# A nanobody against a putative pyridoxamine 5'-phosphate oxidase domain

The surface covered by this nanobody was a patch of beta strands and adjoining loops, largely hydrophobic with some polar and charged side chains. It belonged to a Verrucomicrobiota protein annotated as containing a putative pyridoxamine 5'-phosphate oxidase domain, and the sequence used may be only one domain of that protein. All structures here were predicted, and all binding outcomes were computed from their interfaces rather than measured.

Target sequence: MQTEDIRALLQAAPFKPFTVFTVSEKAYPVPHPDFAFLTPNGQMLIIARTDTGAVDLLDVPLIARIEVPARSARKR

Starting nanobody (VHH, 125 residues): QVQLVESGGGVVQTGDSLMLSCTVSGHTSNINANGWFRQTPRKQREFVAAIIVSTGYTIYGNSVKGRFTVSRDNAKNMVYLRMNSLKPEDTAVYFCAVLLGGRLNFDRAEKYAYWGQGTQVTVSS

Structure prediction before any mutation:
Amino acid sequence: MQTEDIRALLQAAPFKPFTVFTVSEKAYPVPHPDFAFLTPNGQMLIIARTDTGAVDLLDVPLIARIEVPARSARKR
Amino acid sequence: QVQLVESGGGVVQTGDSLMLSCTVSGHTSNINANGWFRQTPRKQREFVAAIIVSTGYTIYGNSVKGRFTVSRDNAKNMVYLRMNSLKPEDTAVYFCAVLLGGRLNFDRAEKYAYWGQGTQVTVSS
Repeated sequence: MQTEDIRALLQAAPFKPFTVFTVSEKAYPVPHPDFAFLTPNGQMLIIARTDTGAVDLLDVPLIARIEVPARSARKR
Repeated sequence: QVQLVESGGGVVQTGDSLMLSCTVSGHTSNINANGWFRQTPRKQREFVAAIIVSTGYTIYGNSVKGRFTVSRDNAKNMVYLRMNSLKPEDTAVYFCAVLLGGRLNFDRAEKYAYWGQGTQVTVSS
């Protein structure tokens, strides 16, 4: 995964929530920019999990894909 | 409900080393990271370094990377900043601060909840 794509998602105004997937397909949601940090050298993406409080350190080269949900209408 | 007290500042010469300490007390269970910032009269507070409490992972500002080391003694609730190869441009008031909850805004001073009083470091040429 390229560092600049992640930086653009984190800096977007307005922010659009996204989910990061590793090569093992484990999902790391980023619902707000306060809960993710890209290190200055771009090698590490740090994510805080909102459900557990755990902090995950992800090697950016090992990020396989990012999912940005389409804007959705309210539905039931 | 968190108190921070910096110590170890002083006047040193270019090329010297200095270690700052920060005593963290009070309601410390919600601290996610400890940060160090510095401020000169001409500039806004500059991010220096941070350490994540749960992992020990460290983050540095570009101007100090390779020269400064942040560390933490969990048993004593103490945070340290070892500053090597000091330069006149390192002259500043150094502050320690805490980032609460799950926040990862290590380089954003406005996101830090509690601050120490600061300790002056002066590096003469």

Numbering runs sequentially along each chain and follows no antibody scheme. The starting model met the target through two loops. From CDR2, binder I52, T55, Y57 and I59 lay over target F37, T39, M44, I46 and L57. From CDR3, binder L104 and F106 made hydrophobic contacts, while N105 and K111 engaged target D34. Each round made one mutation in the running best, which at first was the starting nanobody.

## Round 1: L104R

As long as L104R was included, the binder was predicted to underperform the running best by a wide margin. This CDR3 leucine had nestled among target F35, A36, I46, I47 and A48, with its backbone hydrogen-bonded to that of target D34. The arginine variant could not be placed reliably, plausibly because a long, charged side chain is costly to bury in such nonpolar surroundings.

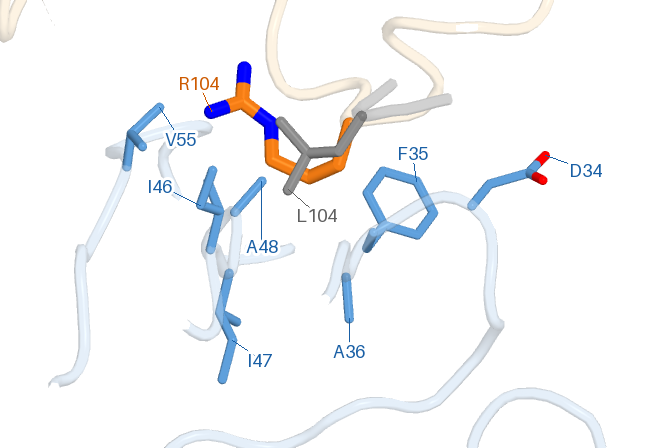
L104R near target D34, F35, I46 and A48, with the old side chain in gray, the new one in orange and target residues in blue. Each close-up shows one of several predicted models, with close polar atoms joined by dashes; a bond that most other predictions lack is treated as absent in the text.

## Round 2: I59M

Against the target, the I59M variant performed worse than the running best in the prediction. In CDR2, I59 had rested against the ring of target F37, whereas with methionine the binding position became uncertain. Both residues are hydrophobic, so the loss may reflect trading a compact, shaped side chain for a flexible one.

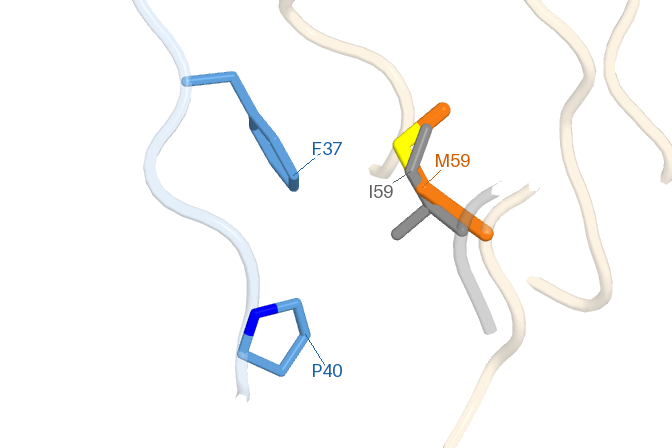
I59M beside target F37 and P40.

## Round 3: G102L

Modeling suggested that, upon G102L, the binder gained a great deal of affinity for the target. The CDR3 glycine had only grazed target D34, F35 and A48. Leucine reached target F35, T50 and G53, and binder D107 also came against target F37. A hydrophobic side chain apparently made use of surface that glycine had left uncovered. G102L was carried forward as the new running best.

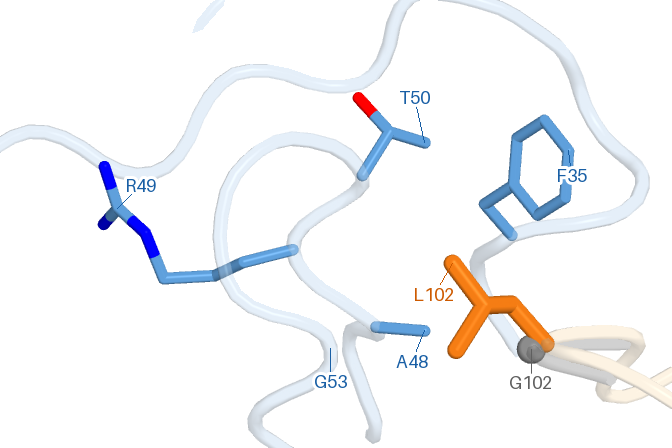
G102L with target F35, A48, R49, T50 and G53.

## Round 4: T55D

The T55D variant's predicted engagement with the target faded sharply. In the running best, this CDR2 threonine touched target V55, and no dependable complex emerged once it was replaced. Aspartate lacks threonine's methyl group and carries a charge that prefers water, probably a poor match for a neighboring valine.

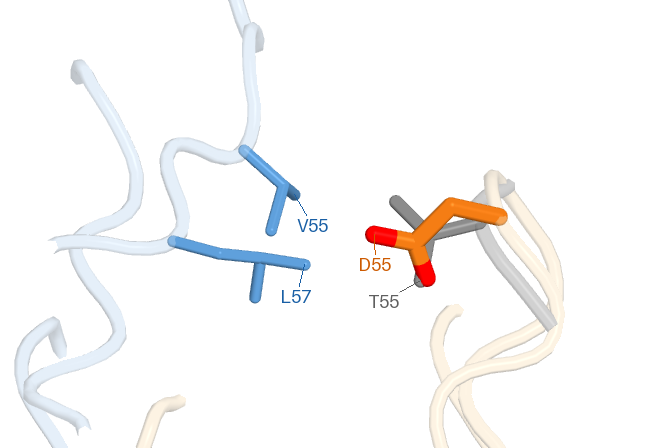
T55D near target V55 and L57, with the variant laid onto the earlier design's pose.

## Round 5: Y57L

The modeled interface after Y57L was plausibly less stable. The CDR2 tyrosine had spread across target T39, M44, I46 and L57. Leucine kept target I46 and L57 but fell short of T39 and M44, and binder I52 lost touch with target I46. A smaller aliphatic group seemed unable to cover the patch as the flat ring had.

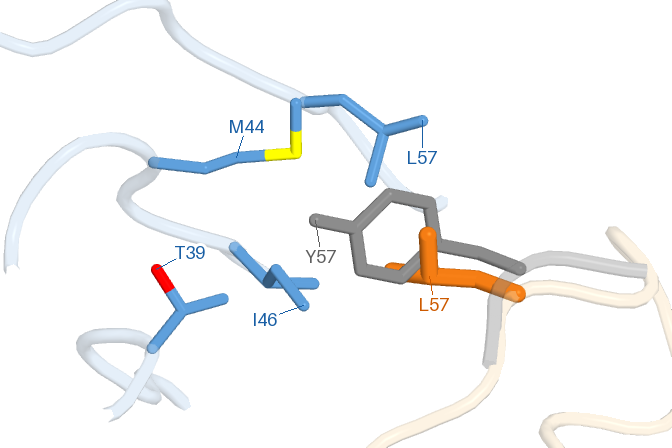
Binder mutation Y57L with target T39, M44, I46 and L57.

## Round 6: L104Y

It seemed that L104Y left predicted affinity for the target much lower. Where leucine had fitted between target F35, A36 and the I46 to A48 strand, tyrosine gave no trustworthy binding arrangement. Its rigid ring and hydroxyl may have been too bulky for the site, which suggested that arginine's charge need not have been its only problem.

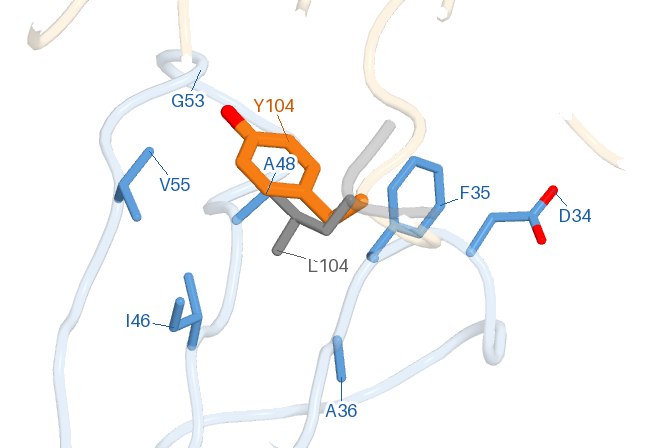
L104Y among target D34, F35, A36, I46, A48 and V55.

## Round 7: Y57V

With Y57V included, the binder was expected to underperform the running best. Valine retained only target L57, giving up the tyrosine's contacts with target T39, M44 and I46, and binder T55 came away from target V55. As with leucine, hydrophobic character apparently did not make up for the missing breadth.

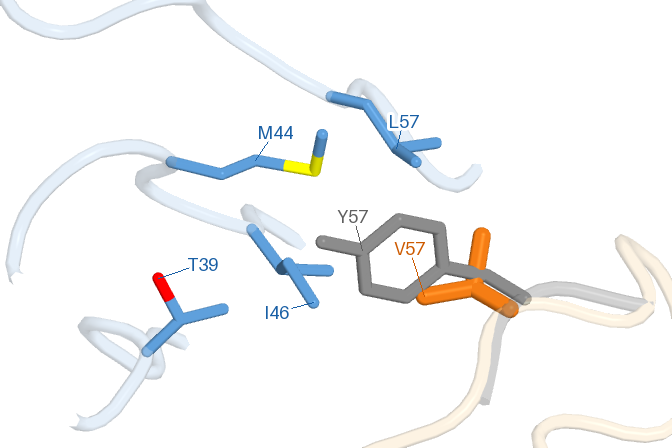
Y57V with target T39, M44, I46 and L57.

## Round 8: N105Q

In the model, the N105Q variant performed on par with the running best. Like asparagine, the longer glutamine lay against target D34 and hydrogen-bonded to it from CDR3. Nearby, binder R103 gained contact with target D34 and F35, and binder L104 with target F37. However, binder L102 left target F35 and T50, and binder K111 lost its salt bridge to D34. These shifts may have canceled out, and the mutation was not kept.

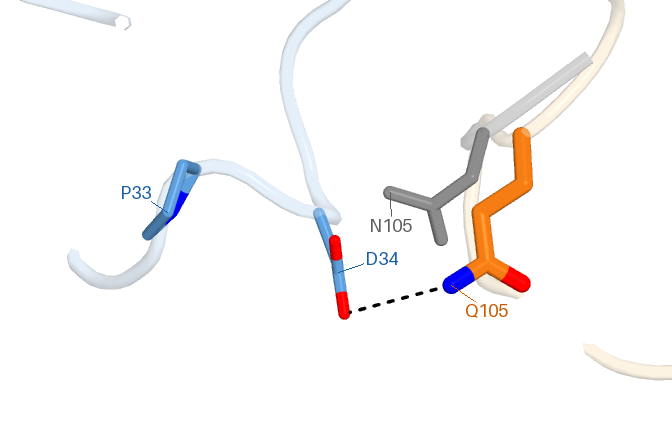
N105Q beside target P33 and D34.

## Round 9: N105H

Modeling suggested that, upon N105H, the binder gained affinity for the target. Histidine preserved the contact and hydrogen bond with target D34, and binder L102 and K111 suffered the same losses as with glutamine. What differed lay farther away: binder I59 and framework residue N62 both met target P40, with N62 hydrogen-bonding to its backbone.

The ring may have settled the nanobody in a slightly different orientation, although the local contacts alone did not explain the gain. The running best now carried G102L+N105H.

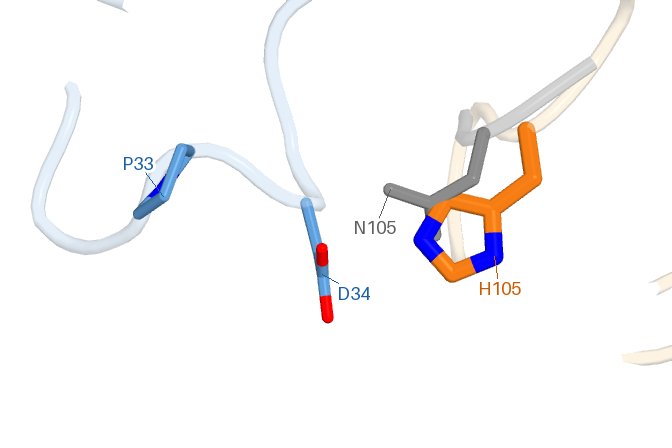
N105H beside target P33 and D34.

## Round 10: Y57F

The Y57F variant's predicted engagement with the target remained steady. At this stage the tyrosine covered target M44, I46 and L57, and phenylalanine held all of these while also touching target T39. The hydroxyl therefore appeared dispensable as long as the aromatic ring remained. The running best kept its tyrosine.

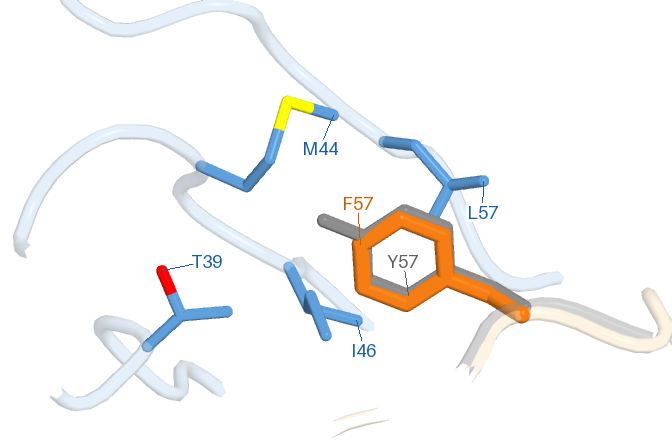
Y57F with target T39, M44, I46 and L57.

## Round 11: Y57M

The computed interface after Y57M was plausibly less stable. Methionine reached the same target residues as tyrosine, M44, I46 and L57, but the hydrogen bond from binder N62 to the backbone of target P40 disappeared. Together with the leucine, valine and phenylalanine results, this suggested that a broad, rigid ring supported the interface in a way that reach alone could not.

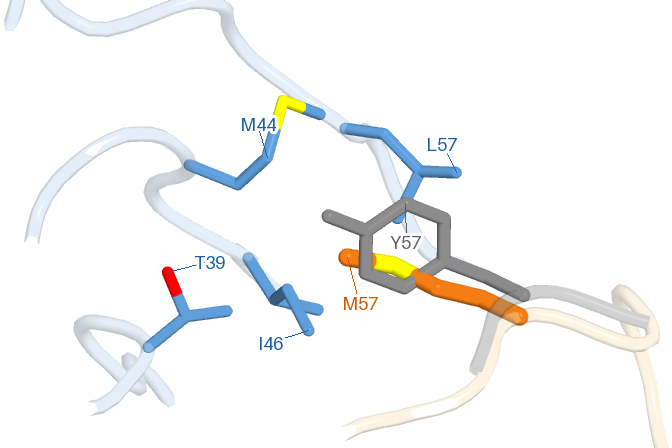
Y57M with target T39, M44, I46 and L57.

## Round 12: I59F

It appeared that I59F left predicted affinity where it was. The isoleucine by now touched target F37, T39, P40 and I46, and phenylalanine met the same set. There seemed to be room for a larger hydrophobic group, so size was an unlikely explanation for the earlier methionine result. Isoleucine stayed in the running best.

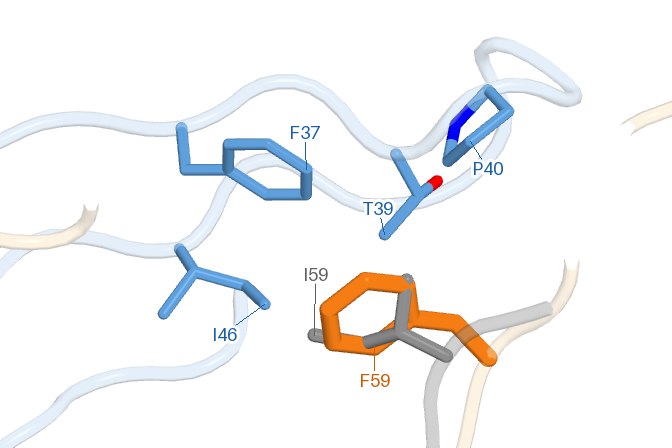
I59F with target F37, T39, P40 and I46.

## Round 13: L104M

As long as it carried L104M, the binder was predicted to fall far short of the running best. Methionine kept the backbone hydrogen bond to target D34 and the contacts with target F35, A36 and A48. It picked up target V55 but let go of target F37, I46 and I47.

Elsewhere, binder N62 separated from target P40, and binder L102 replaced R103 against target F35. Even this conservative mutation seemed to unseat the interface, pointing to a need for leucine's branched shape.

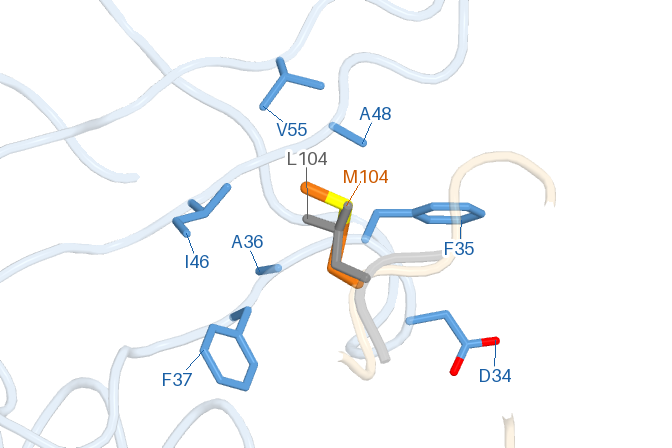
L104M among target D34, F35, A36, F37, I46, A48 and V55.

## Round 14: F106L

Against the target, the F106L variant performed far worse than the running best in the prediction. The CDR3 phenylalanine had leaned on target F37 and I46, and with leucine the model could not settle on a complex. Aromatic contact with F37, or simply the ring's larger surface, may have helped hold the loop in place.

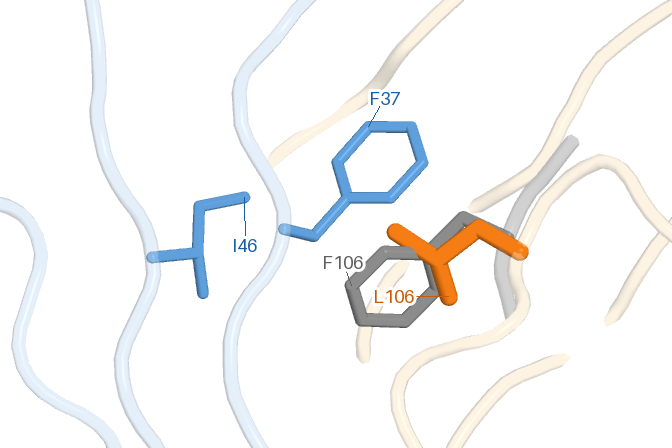
F106L beside target F37 and I46.

## Round 15: L104F

Modeling suggested that, upon L104F, the binder lost much of its affinity for the target. Leucine had occupied the space bounded by target F35, A36, F37, I46, I47 and A48, while the phenylalanine variant had no reliable placement. Since this ring has no hydroxyl, polarity could not account for the loss. A close steric fit to leucine best explained all the results at this position.

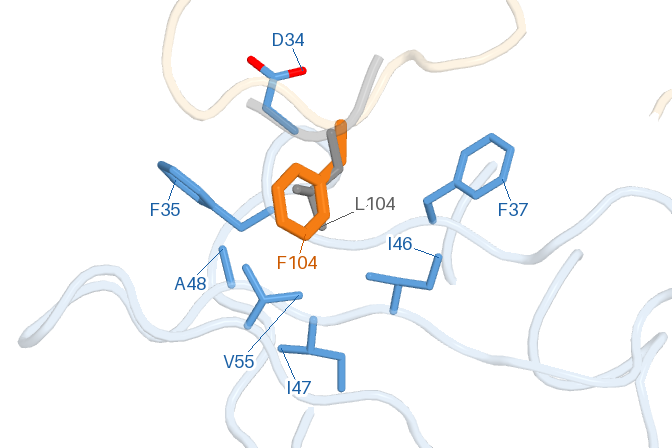
L104F among target D34, F35, F37, I46, I47 and A48.

## Round 16: R103Y

The R103Y variant's modeled engagement with the target faded. In CDR3, R103 had lain along target D34 and F35 and formed a salt bridge with D34. Tyrosine still touched both but could not supply the charge pairing, and binder N62 lost its hydrogen bond to target P40. The positive charge probably contributed something beyond surface coverage.

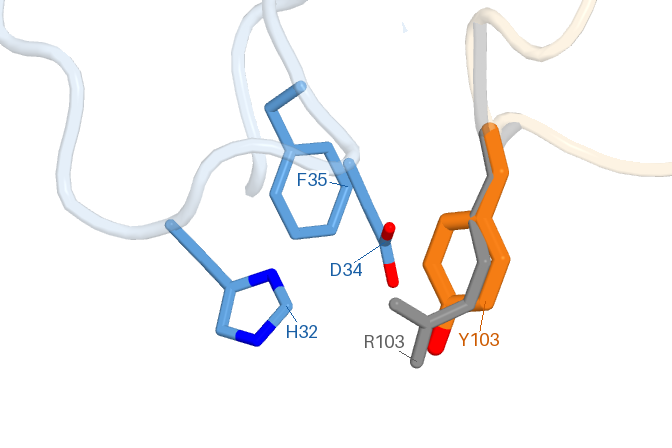
R103Y with target H32, D34 and F35.

## Round 17: I59S

The predicted interface after I59S was much less stable. Isoleucine's contacts with target F37, T39, P40 and I46 gave way to a complex too uncertain to interpret. Small, polar serine presumably left this mostly nonpolar patch unfilled. The position appeared to want hydrophobic bulk with a fairly fixed shape, as in isoleucine or phenylalanine.

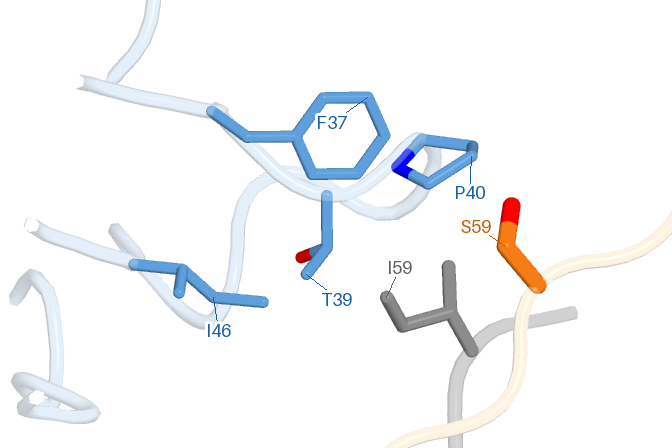
I59S with target F37, T39, P40 and I46.

## Round 18: R103N

It seemed that R103N left computed affinity far lower. Asparagine just brushed target D34, giving up both arginine's salt bridge and its contact with target F35. Binder L102 moved onto F35, but binder L104 lost target F37 and binder N62 lost its hydrogen bond to target P40. Tyrosine had preserved the bulk without the charge, whereas asparagine preserved neither, which may explain the larger drop.

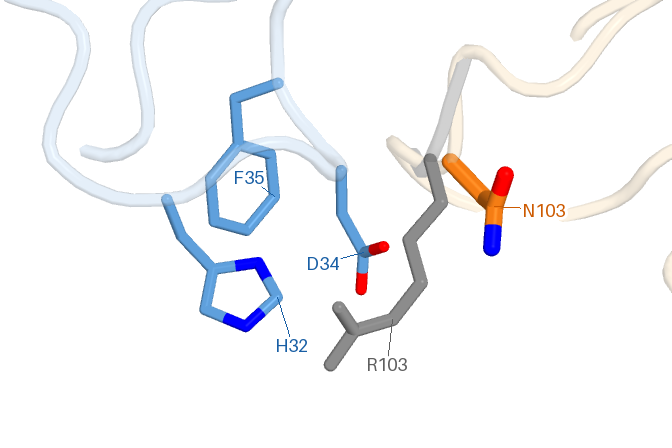
R103N with target H32, D34 and F35.

## Round 19: L102I

With L102I included, the binder was predicted to outbind the running best. Since N105H, this CDR3 leucine had touched only target G53. Isoleucine kept G53 and recovered target F35, although binder F106 lost contact with target I46. Branching closer to the backbone may have aimed the side chain better at the F35 ring. The mutation was carried forward.

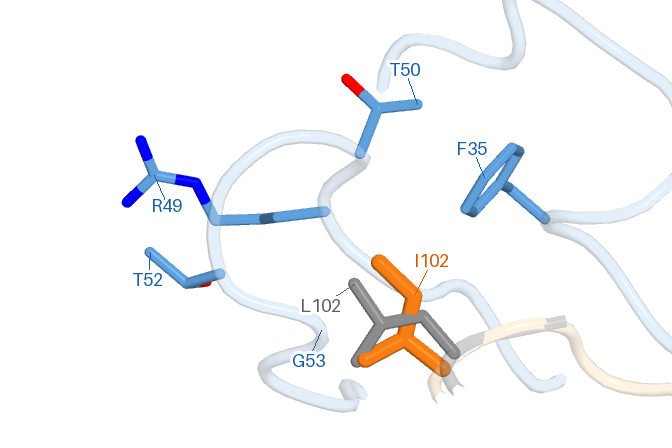
L102I with target F35, R49, T50, T52 and G53.

## The final design

The best design overall carried G102I+N105H, with position 102 having passed through leucine on the way. It was predicted to bind far better than the starting nanobody, and its interface was modeled with confidence.

Final sequence: QVQLVESGGGVVQTGDSLMLSCTVSGHTSNINANGWFRQTPRKQREFVAAIIVSTGYTIYGNSVKGRFTVSRDNAKNMVYLRMNSLKPEDTAVYFCAVLLGIRLHFDRAEKYAYWGQGTQVTVSS

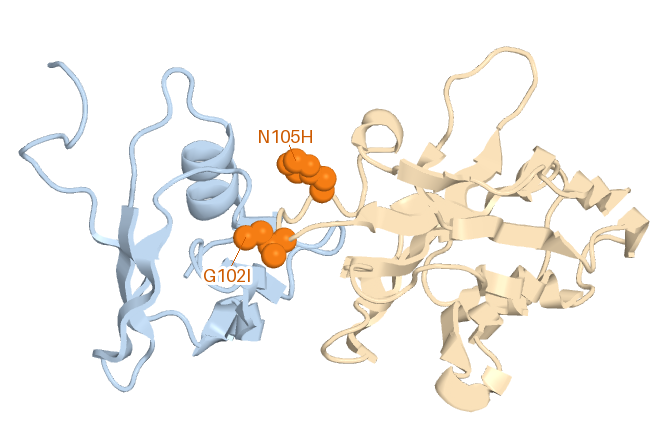
The whole final complex, with the target in pale blue, the binder in pale orange and the side chains that differ from the start as orange spheres.

## What this target wants from a binder

The predictions favored an interface centered on CDR3. Binder L104 was its most demanding position, with its backbone bonded to target D34 and its side chain among target F35 to F37 and I46 to A48. Around it, they favored a branched hydrophobic residue at binder position 102, preferably isoleucine against target F35 and G53, and phenylalanine at 106 against target F37. Target D34 was best served by a salt bridge from binder R103 and a hydrogen bond from binder position 105, where histidine outdid both amides.

In CDR2, the models preferred an aromatic ring at binder position 57, tyrosine or phenylalanine, over target M44, I46 and L57. At binder position 59 they accepted isoleucine or phenylalanine against target F37 and P40. A hydrogen bond from binder N62 to the P40 backbone accompanied the best designs, though N62 itself was never mutated.

The predictions argued against every tested replacement of binder L104, against giving up the rings at 57 and 106, and against uncharged substitutes for R103. They also disfavored aspartate at 55, serine at 59, and flexible methionine in place of the shaped side chains at 57, 59 and 104.